# A nanobody against a polyhydroxyalkanoic acid system protein

The surface this nanobody covers is mostly helical and rich in glutamate, with aromatic and basic side chains among the acids. It belongs to a polyhydroxyalkanoic acid system family protein from Candidatus Accumulibacter. All structures and outcomes here are model predictions, and none has been tested at the bench.

Target sequence: MSEIIIRRRHDKSLAEARTAAEHMAGELQEEFGLDYAWDGNRMRFKRPGVTGELTLDEKEVSLSIRLGLLLFAVKPAIERAAHRYFDENFPV

Starting nanobody: QVQLVESGGGSAQPGGSLRLSCAVSGSISNIISVGWFRQAPGKQRELVARILARTDSTNYADSVKGRFTISRDNGWNTVYLQSNSLKPEDSAVYYCNVRVRLLNGLGADDYWGQGTQVTVSS

Structure prediction before any mutation:
């Protein structure tokens, strides 16, 4: 199993952070076909061969994506896109 | 191939307004999003505003919320940024972006314009 982990601090309110995270999830859904659903302050992602979780609190946003063996070759592309969307939606 | 051409930049006084336009030529399918980015000297390029194609949901940089409005025409031939209540810190080169999903279904390509300068006097 390959794993991508990204953590960023943020200075948004929790409500603003949730809005930014949902916009980012929409972008990932369109780019990679990742379906998402909220479970409290966690968001879970899935598609065949991919599972992931985004968590929010008042200071930090974290993303964890786990890739099955068949998708390990595309890991660098997924990781670059995730960092790009973090930089765009949660700028420092 | 797709070409993006920005226009509408220029000089403004603080509190003024500019309307930026991005003409999209060529055929584009599988649009994920359209948006505006900007880059000031010595800074990294930053997202200003984006529209997701599927939902028309919009997102704005915190520094422009309430002052800037992104919009598009029905055919995605033109993307606009209405920039009101301009401040000196809004001075930057503004770039139009169109992000398209790759036909293999994994990943995206970005198309960028050449940029238009916005200068707000201090």

Numbering is sequential along each chain, with no antibody scheme applied. Each round makes replacements in the nanobody and compares the result with the baseline, the best design up to that point.

## Round 1

With Leu52 to Lys and Arg54 to Lys, both in CDR2, predicted binding seems far weaker than for the starting design. In that baseline, Leu52 lies against the target's His23, Gly26 and Glu27, while Arg54 bonds to its Gln29 and Glu30. The variant cannot be placed reliably, so the contacts offer no explanation.

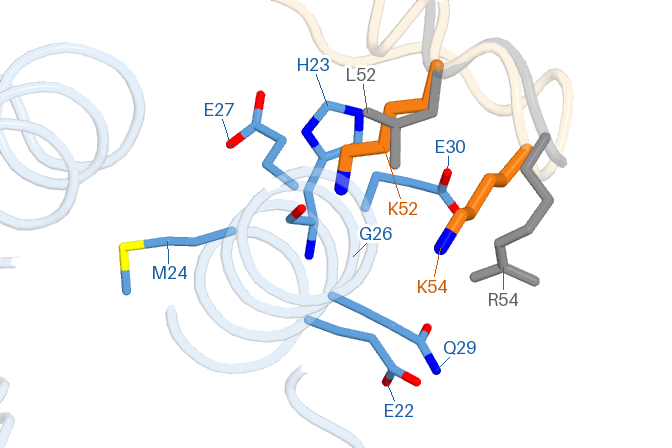
Leu52 to Lys and Arg54 to Lys, laid onto the earlier pose near target Glu27 and Glu30, with old side chains gray, new ones orange and target residues blue. The close-ups each come from a single predicted structure, whose polar contacts are dashed; the discussion ignores those that don't recur across predictions.

## Round 2

Here is what Ser33 to Met in CDR1 and Leu106 to Phe in CDR3 do together: they raise predicted affinity. Ser33 had no lasting contact, whereas methionine reaches the target's Glu27, Glu30 and Tyr85. Leu106 met only target Phe32, and the larger ring adds Val74 and Ile78. Nearby, the binder's Arg54 trades its salt bridge to Glu30 for a backbone hydrogen bond. Extra buried nonpolar surface plausibly explains the gain, and both replacements enter the baseline.

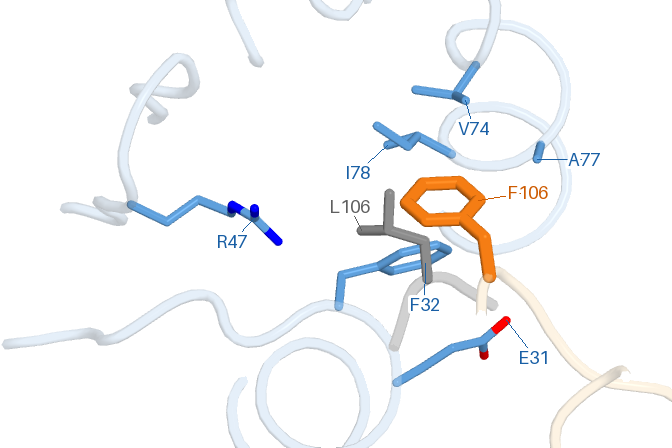
Leu106 to Phe beside target Phe32, Val74 and Ile78.

## Round 3

Modelling Arg99 to Ile with Gly107 to Ala, both in CDR3, places the variant far below the baseline. Arg99 forms a salt bridge with target Glu88 and a hydrogen bond with Tyr85, and isoleucine can make neither. Gly107 only grazes the target's Glu31 and Phe32. No trustworthy pose emerges, so blaming the lost arginine is an inference.

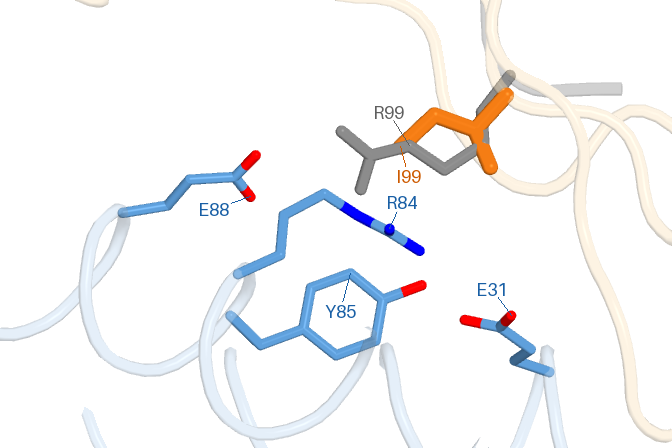
Arg99 to Ile near target Arg84, Tyr85 and Glu88.

## Round 4

Changing Ile32 to Tyr in CDR1 and Gly107 to Arg seems to hurt predicted binding badly. The tyrosine keeps isoleucine's contact with target Glu31, adds a hydrogen bond to it and reaches Glu30. Arg107 finds no regular partner, and its neighbor Ala108 loses a backbone hydrogen bond to Glu31. Since alanine at 107 also accompanied a large loss, the loop may need glycine's flexibility.

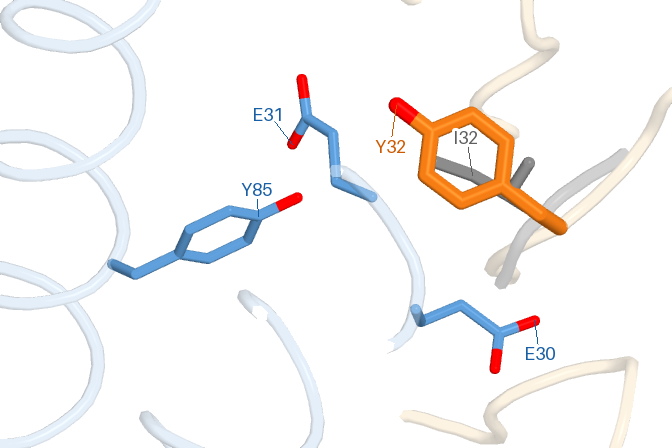
Ile32 to Tyr beside target Glu30 and Glu31.

## Round 5

Ala53 to Arg with Ser57 to Thr, both in CDR2, improves predicted binding. Position 53 only brushes target Glu30 before and after, and neither residue at 57 engages the target. Added positive charge near an acidic surface may help, but the contacts do not explain the gain. Both replacements are carried forward.

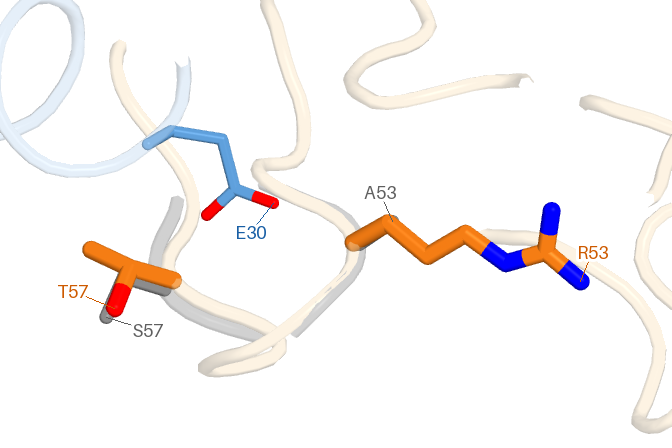
Ala53 to Arg and Ser57 to Thr, with target Glu30.

## Round 6

With Arg50 to Gln and Arg53 to His in CDR2, the modelled association deteriorates sharply. Arg50 forms salt bridges to the target's Glu27 and Glu88, tying together two distant parts of its sequence. Neutral glutamine hydrogen-bonds to target His23 instead, and His53 loses even the light touch on Glu30. Those salt bridges are the likeliest loss, although two positive charges leave at once.

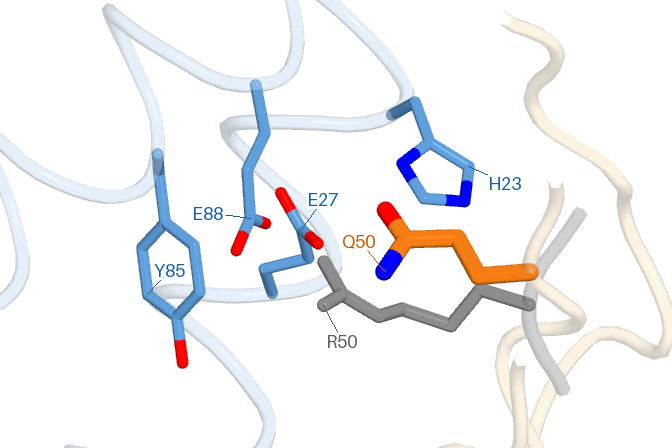
Arg50 to Gln among target His23, Glu27 and Glu88.

## Round 7

For Asn59 to Thr in CDR2 with Arg99 to Gln, computed binding strength is far lower than the baseline's. Threonine rests against target His23, as asparagine did. Gln99 hydrogen-bonds to target Tyr85 but gives up the salt bridge to Glu88. Arg99 sits close to the target's own Arg84, yet relieving that like-charge pairing apparently does not compensate.

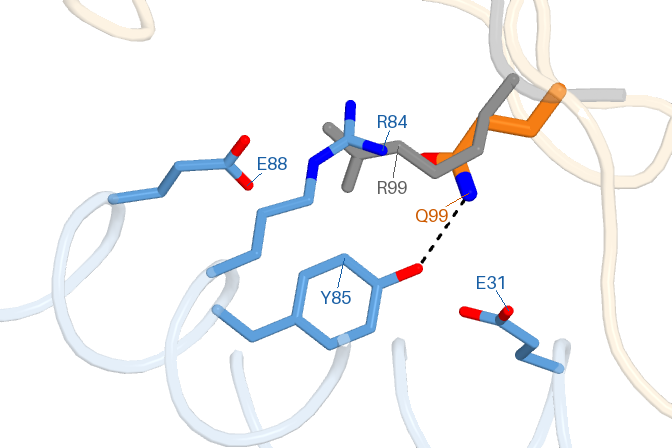
Arg99 to Gln near target Arg84, Tyr85 and Glu88.

## Round 8

Thr55 to Pro in CDR2 and Phe106 to Leu together lower predicted affinity. Phe106 nestles against the target's Phe32, Val74, Ala77 and Ile78, whereas leucine here only skims Phe32 and its surroundings. Proline loses threonine's faint contact with target Glu30 and may also constrain the loop, so either replacement could be responsible.

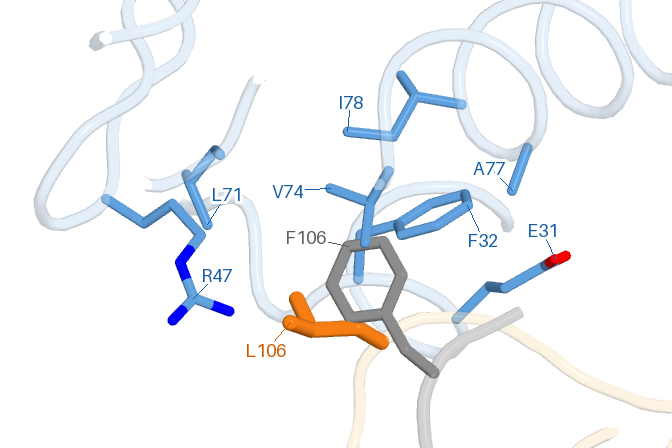
Phe106 to Leu near target Phe32, Val74, Ala77 and Ile78.

## Round 9

The prediction for Met33 to Ser with Phe106 to Leu falls below the baseline. Serine gives up methionine's contacts with target Glu27, Glu30 and Tyr85, and leucine retains only Phe32. This reversal of round 2 supports the value of the larger pair without separating their contributions.

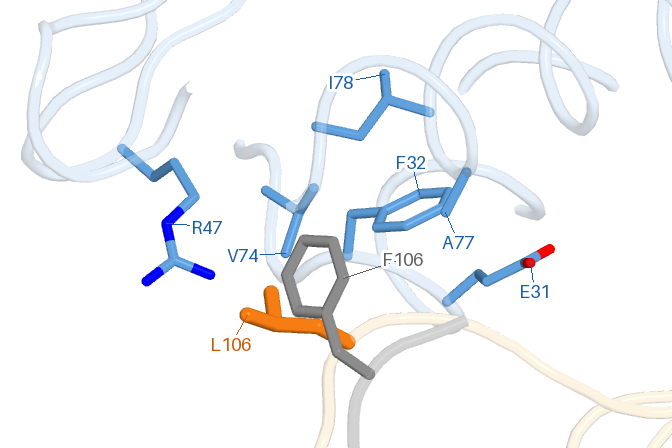
Phe106 to Leu beside target Phe32, Val74 and Ile78.

## Round 10

The change of Arg50 to Asn and Asn59 to Gln seems to do serious harm to predicted binding. Gln59 maintains the contact with target His23. Asn50 hydrogen-bonds to the target's His23 and Glu27, but both salt bridges are gone. As in round 6, neutral hydrogen bonds appear a poor substitute for charge between these glutamates.

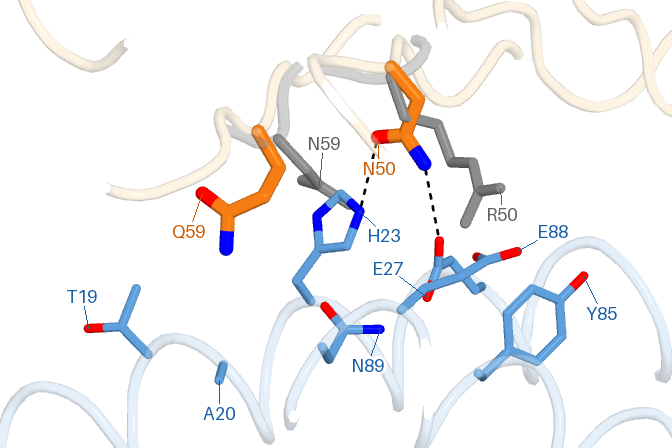
Arg50 to Asn and Asn59 to Gln near target His23, Glu27 and Glu88.

## Round 11

Leu102 to Gly in CDR3 with Phe106 to Leu has little effect on predicted binding, and the baseline stands. Position 102 stays clear of the target in both designs, while Leu106 keeps only Val74 from the target's hydrophobic patch. Either glycine offsets the smaller contact, or the ring matters less than rounds 8 and 9 suggest.

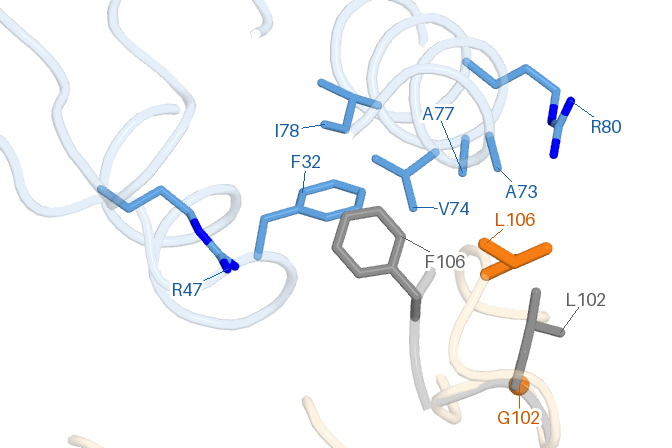
Phe106 to Leu and Leu102 to Gly, with target Phe32, Val74 and Ile78.

## Round 12

With Thr55 to Lys and Ala108 to Ser in CDR3, the modelled association improves. Ala108 bonded to the target's Glu31 and Arg84 through its backbone alone. Serine keeps the backbone bond to Glu31 and adds side-chain hydrogen bonds to both, which suits a hydroxyl that can donate and accept. Lys55 merely grazes target Gln29, where threonine grazed Glu30, though its charge may contribute. Both join the baseline.

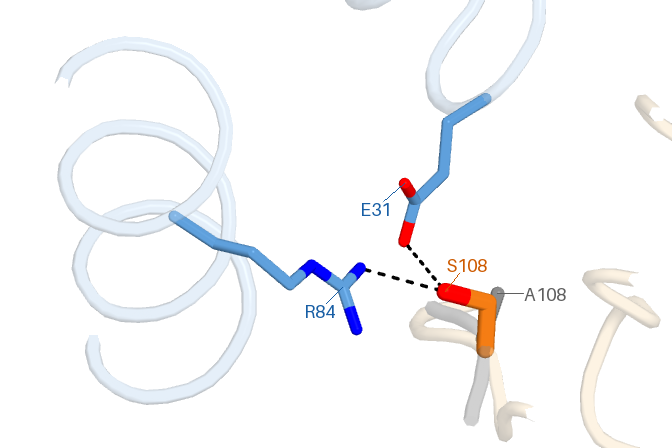
Ala108 to Ser beside target Glu31 and Arg84.

## Round 13

Predicted binding strength for Leu52 to Arg with Ser108 to His is far below the baseline's. Leu52 lies over the target's Gly26, Glu27 and Glu30, and Ser108 bonds to its Glu31 and Arg84. The variant has no dependable pose to inspect. Together with round 1, this suggests that a long, charged side chain fits poorly at 52, despite the nearby acids.

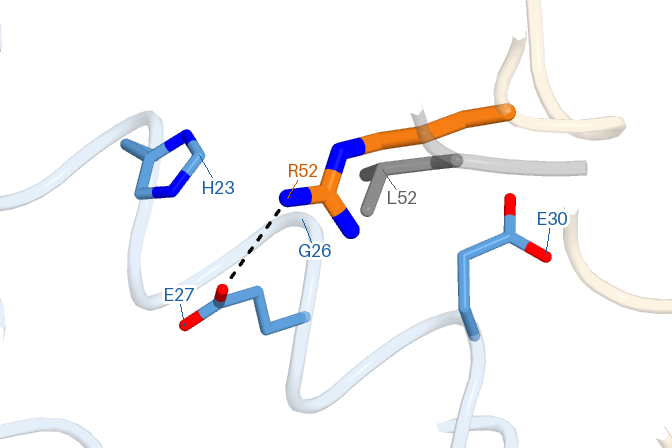
Leu52 to Arg near target Gly26, Glu27 and Glu30.

## Round 14

Arg50 to Ala and Asn59 to Lys together reduce predicted affinity greatly. Alanine loses touch with the target, while Lys59, still against target His23, takes over the salt bridges to Glu27 and Glu88. However, the pose shifts, and the binder's Met33 comes away from target Glu27, Glu30 and Tyr85. Where the charge comes from seems to matter as much as its presence.

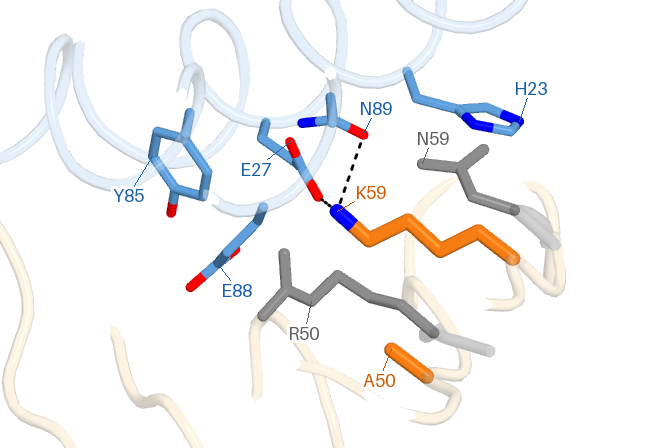
Asn59 to Lys and Arg50 to Ala near target His23, Glu27 and Glu88.

## Round 15

Modelling Arg99 to His with Arg101 to Lys, both in CDR3, puts the variant far beneath the baseline. Histidine hydrogen-bonds to the target's Arg84 and Tyr85 but lacks the salt bridge to Glu88. Arg101 bonded to the target backbone at Glu30 and Glu31, and lysine holds only Glu30. Both losses could count, and the first echoes round 7.

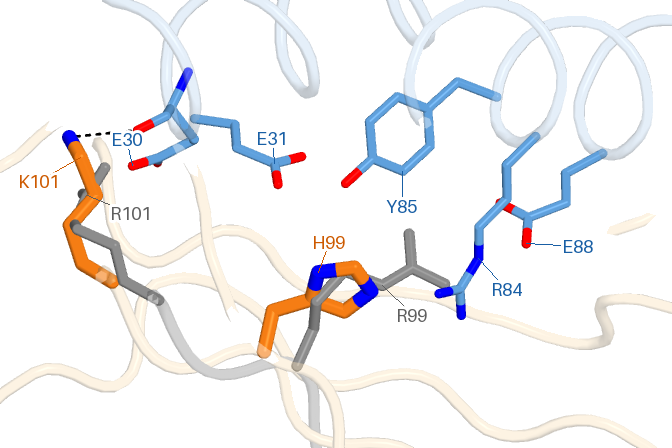
Arg99 to His and Arg101 to Lys, with target Glu30, Glu31, Tyr85 and Glu88.

## Round 16

Changing Asn59 to Tyr and Phe106 to Trp seems to leave predicted binding about level, so neither is kept. Tyrosine meets target His23, as asparagine did. Tryptophan extends phenylalanine's contacts from the target's Phe32 and Val74 to Arg47, Leu71 and Ile78. Meanwhile, the binder's Leu52 and Arg53 let go of target Glu30, which may cancel any benefit.

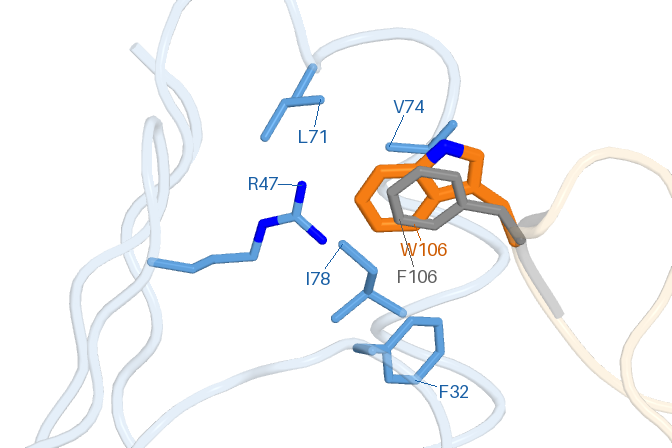
Phe106 to Trp among target Phe32, Arg47, Leu71, Val74 and Ile78.

## The final design

The best design is the round 12 variant, predicted to bind far better than the start, with a confidently modelled interface. It carries Ser33 to Met, Ala53 to Arg, Thr55 to Lys, Ser57 to Thr, Leu106 to Phe and Ala108 to Ser.

Final sequence: QVQLVESGGGSAQPGGSLRLSCAVSGSISNIIMVGWFRQAPGKQRELVARILRRKDTTNYADSVKGRFTISRDNGWNTVYLQSNSLKPEDSAVYYCNVRVRLLNGFGSDDYWGQGTQVTVSS

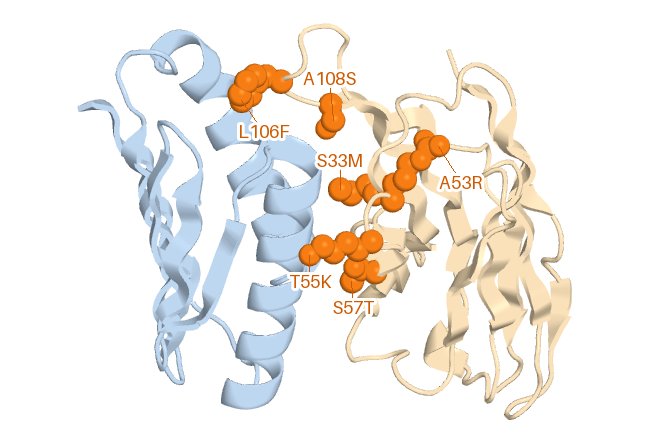
The final complex, with the target pale blue, the binder pale orange and side chains that differ from the start as orange spheres.

## What this target wants

Because the replacements came in pairs, preferences at single positions remain inferences. The predictions most strongly favor arginine at binder positions 50 and 99, the first bridging the target's Glu27 and Glu88 and the second engaging its Glu88 and Tyr85. Every variant lacking either fares far worse.

Around this charged core, they favor leucine at 52 over target Gly26, methionine at 33 against target Glu27 and Tyr85, and a small hydroxyl at 108 between target Glu31 and Arg84. Position 106 suits a hydrophobic side chain facing the target's Phe32 and Val74. Phenylalanine is a reasonable choice there, though leucine and tryptophan each appear in a variant that holds level. Positive charge at peripheral positions 53 and 55 accompanies predicted gains.

The predictions argue against long basic side chains at 52, giving up Gly107 or Arg101, and moving the charge from 50 to 59. They also suggest that added hydrogen bonds do not make up for losing the central salt bridges.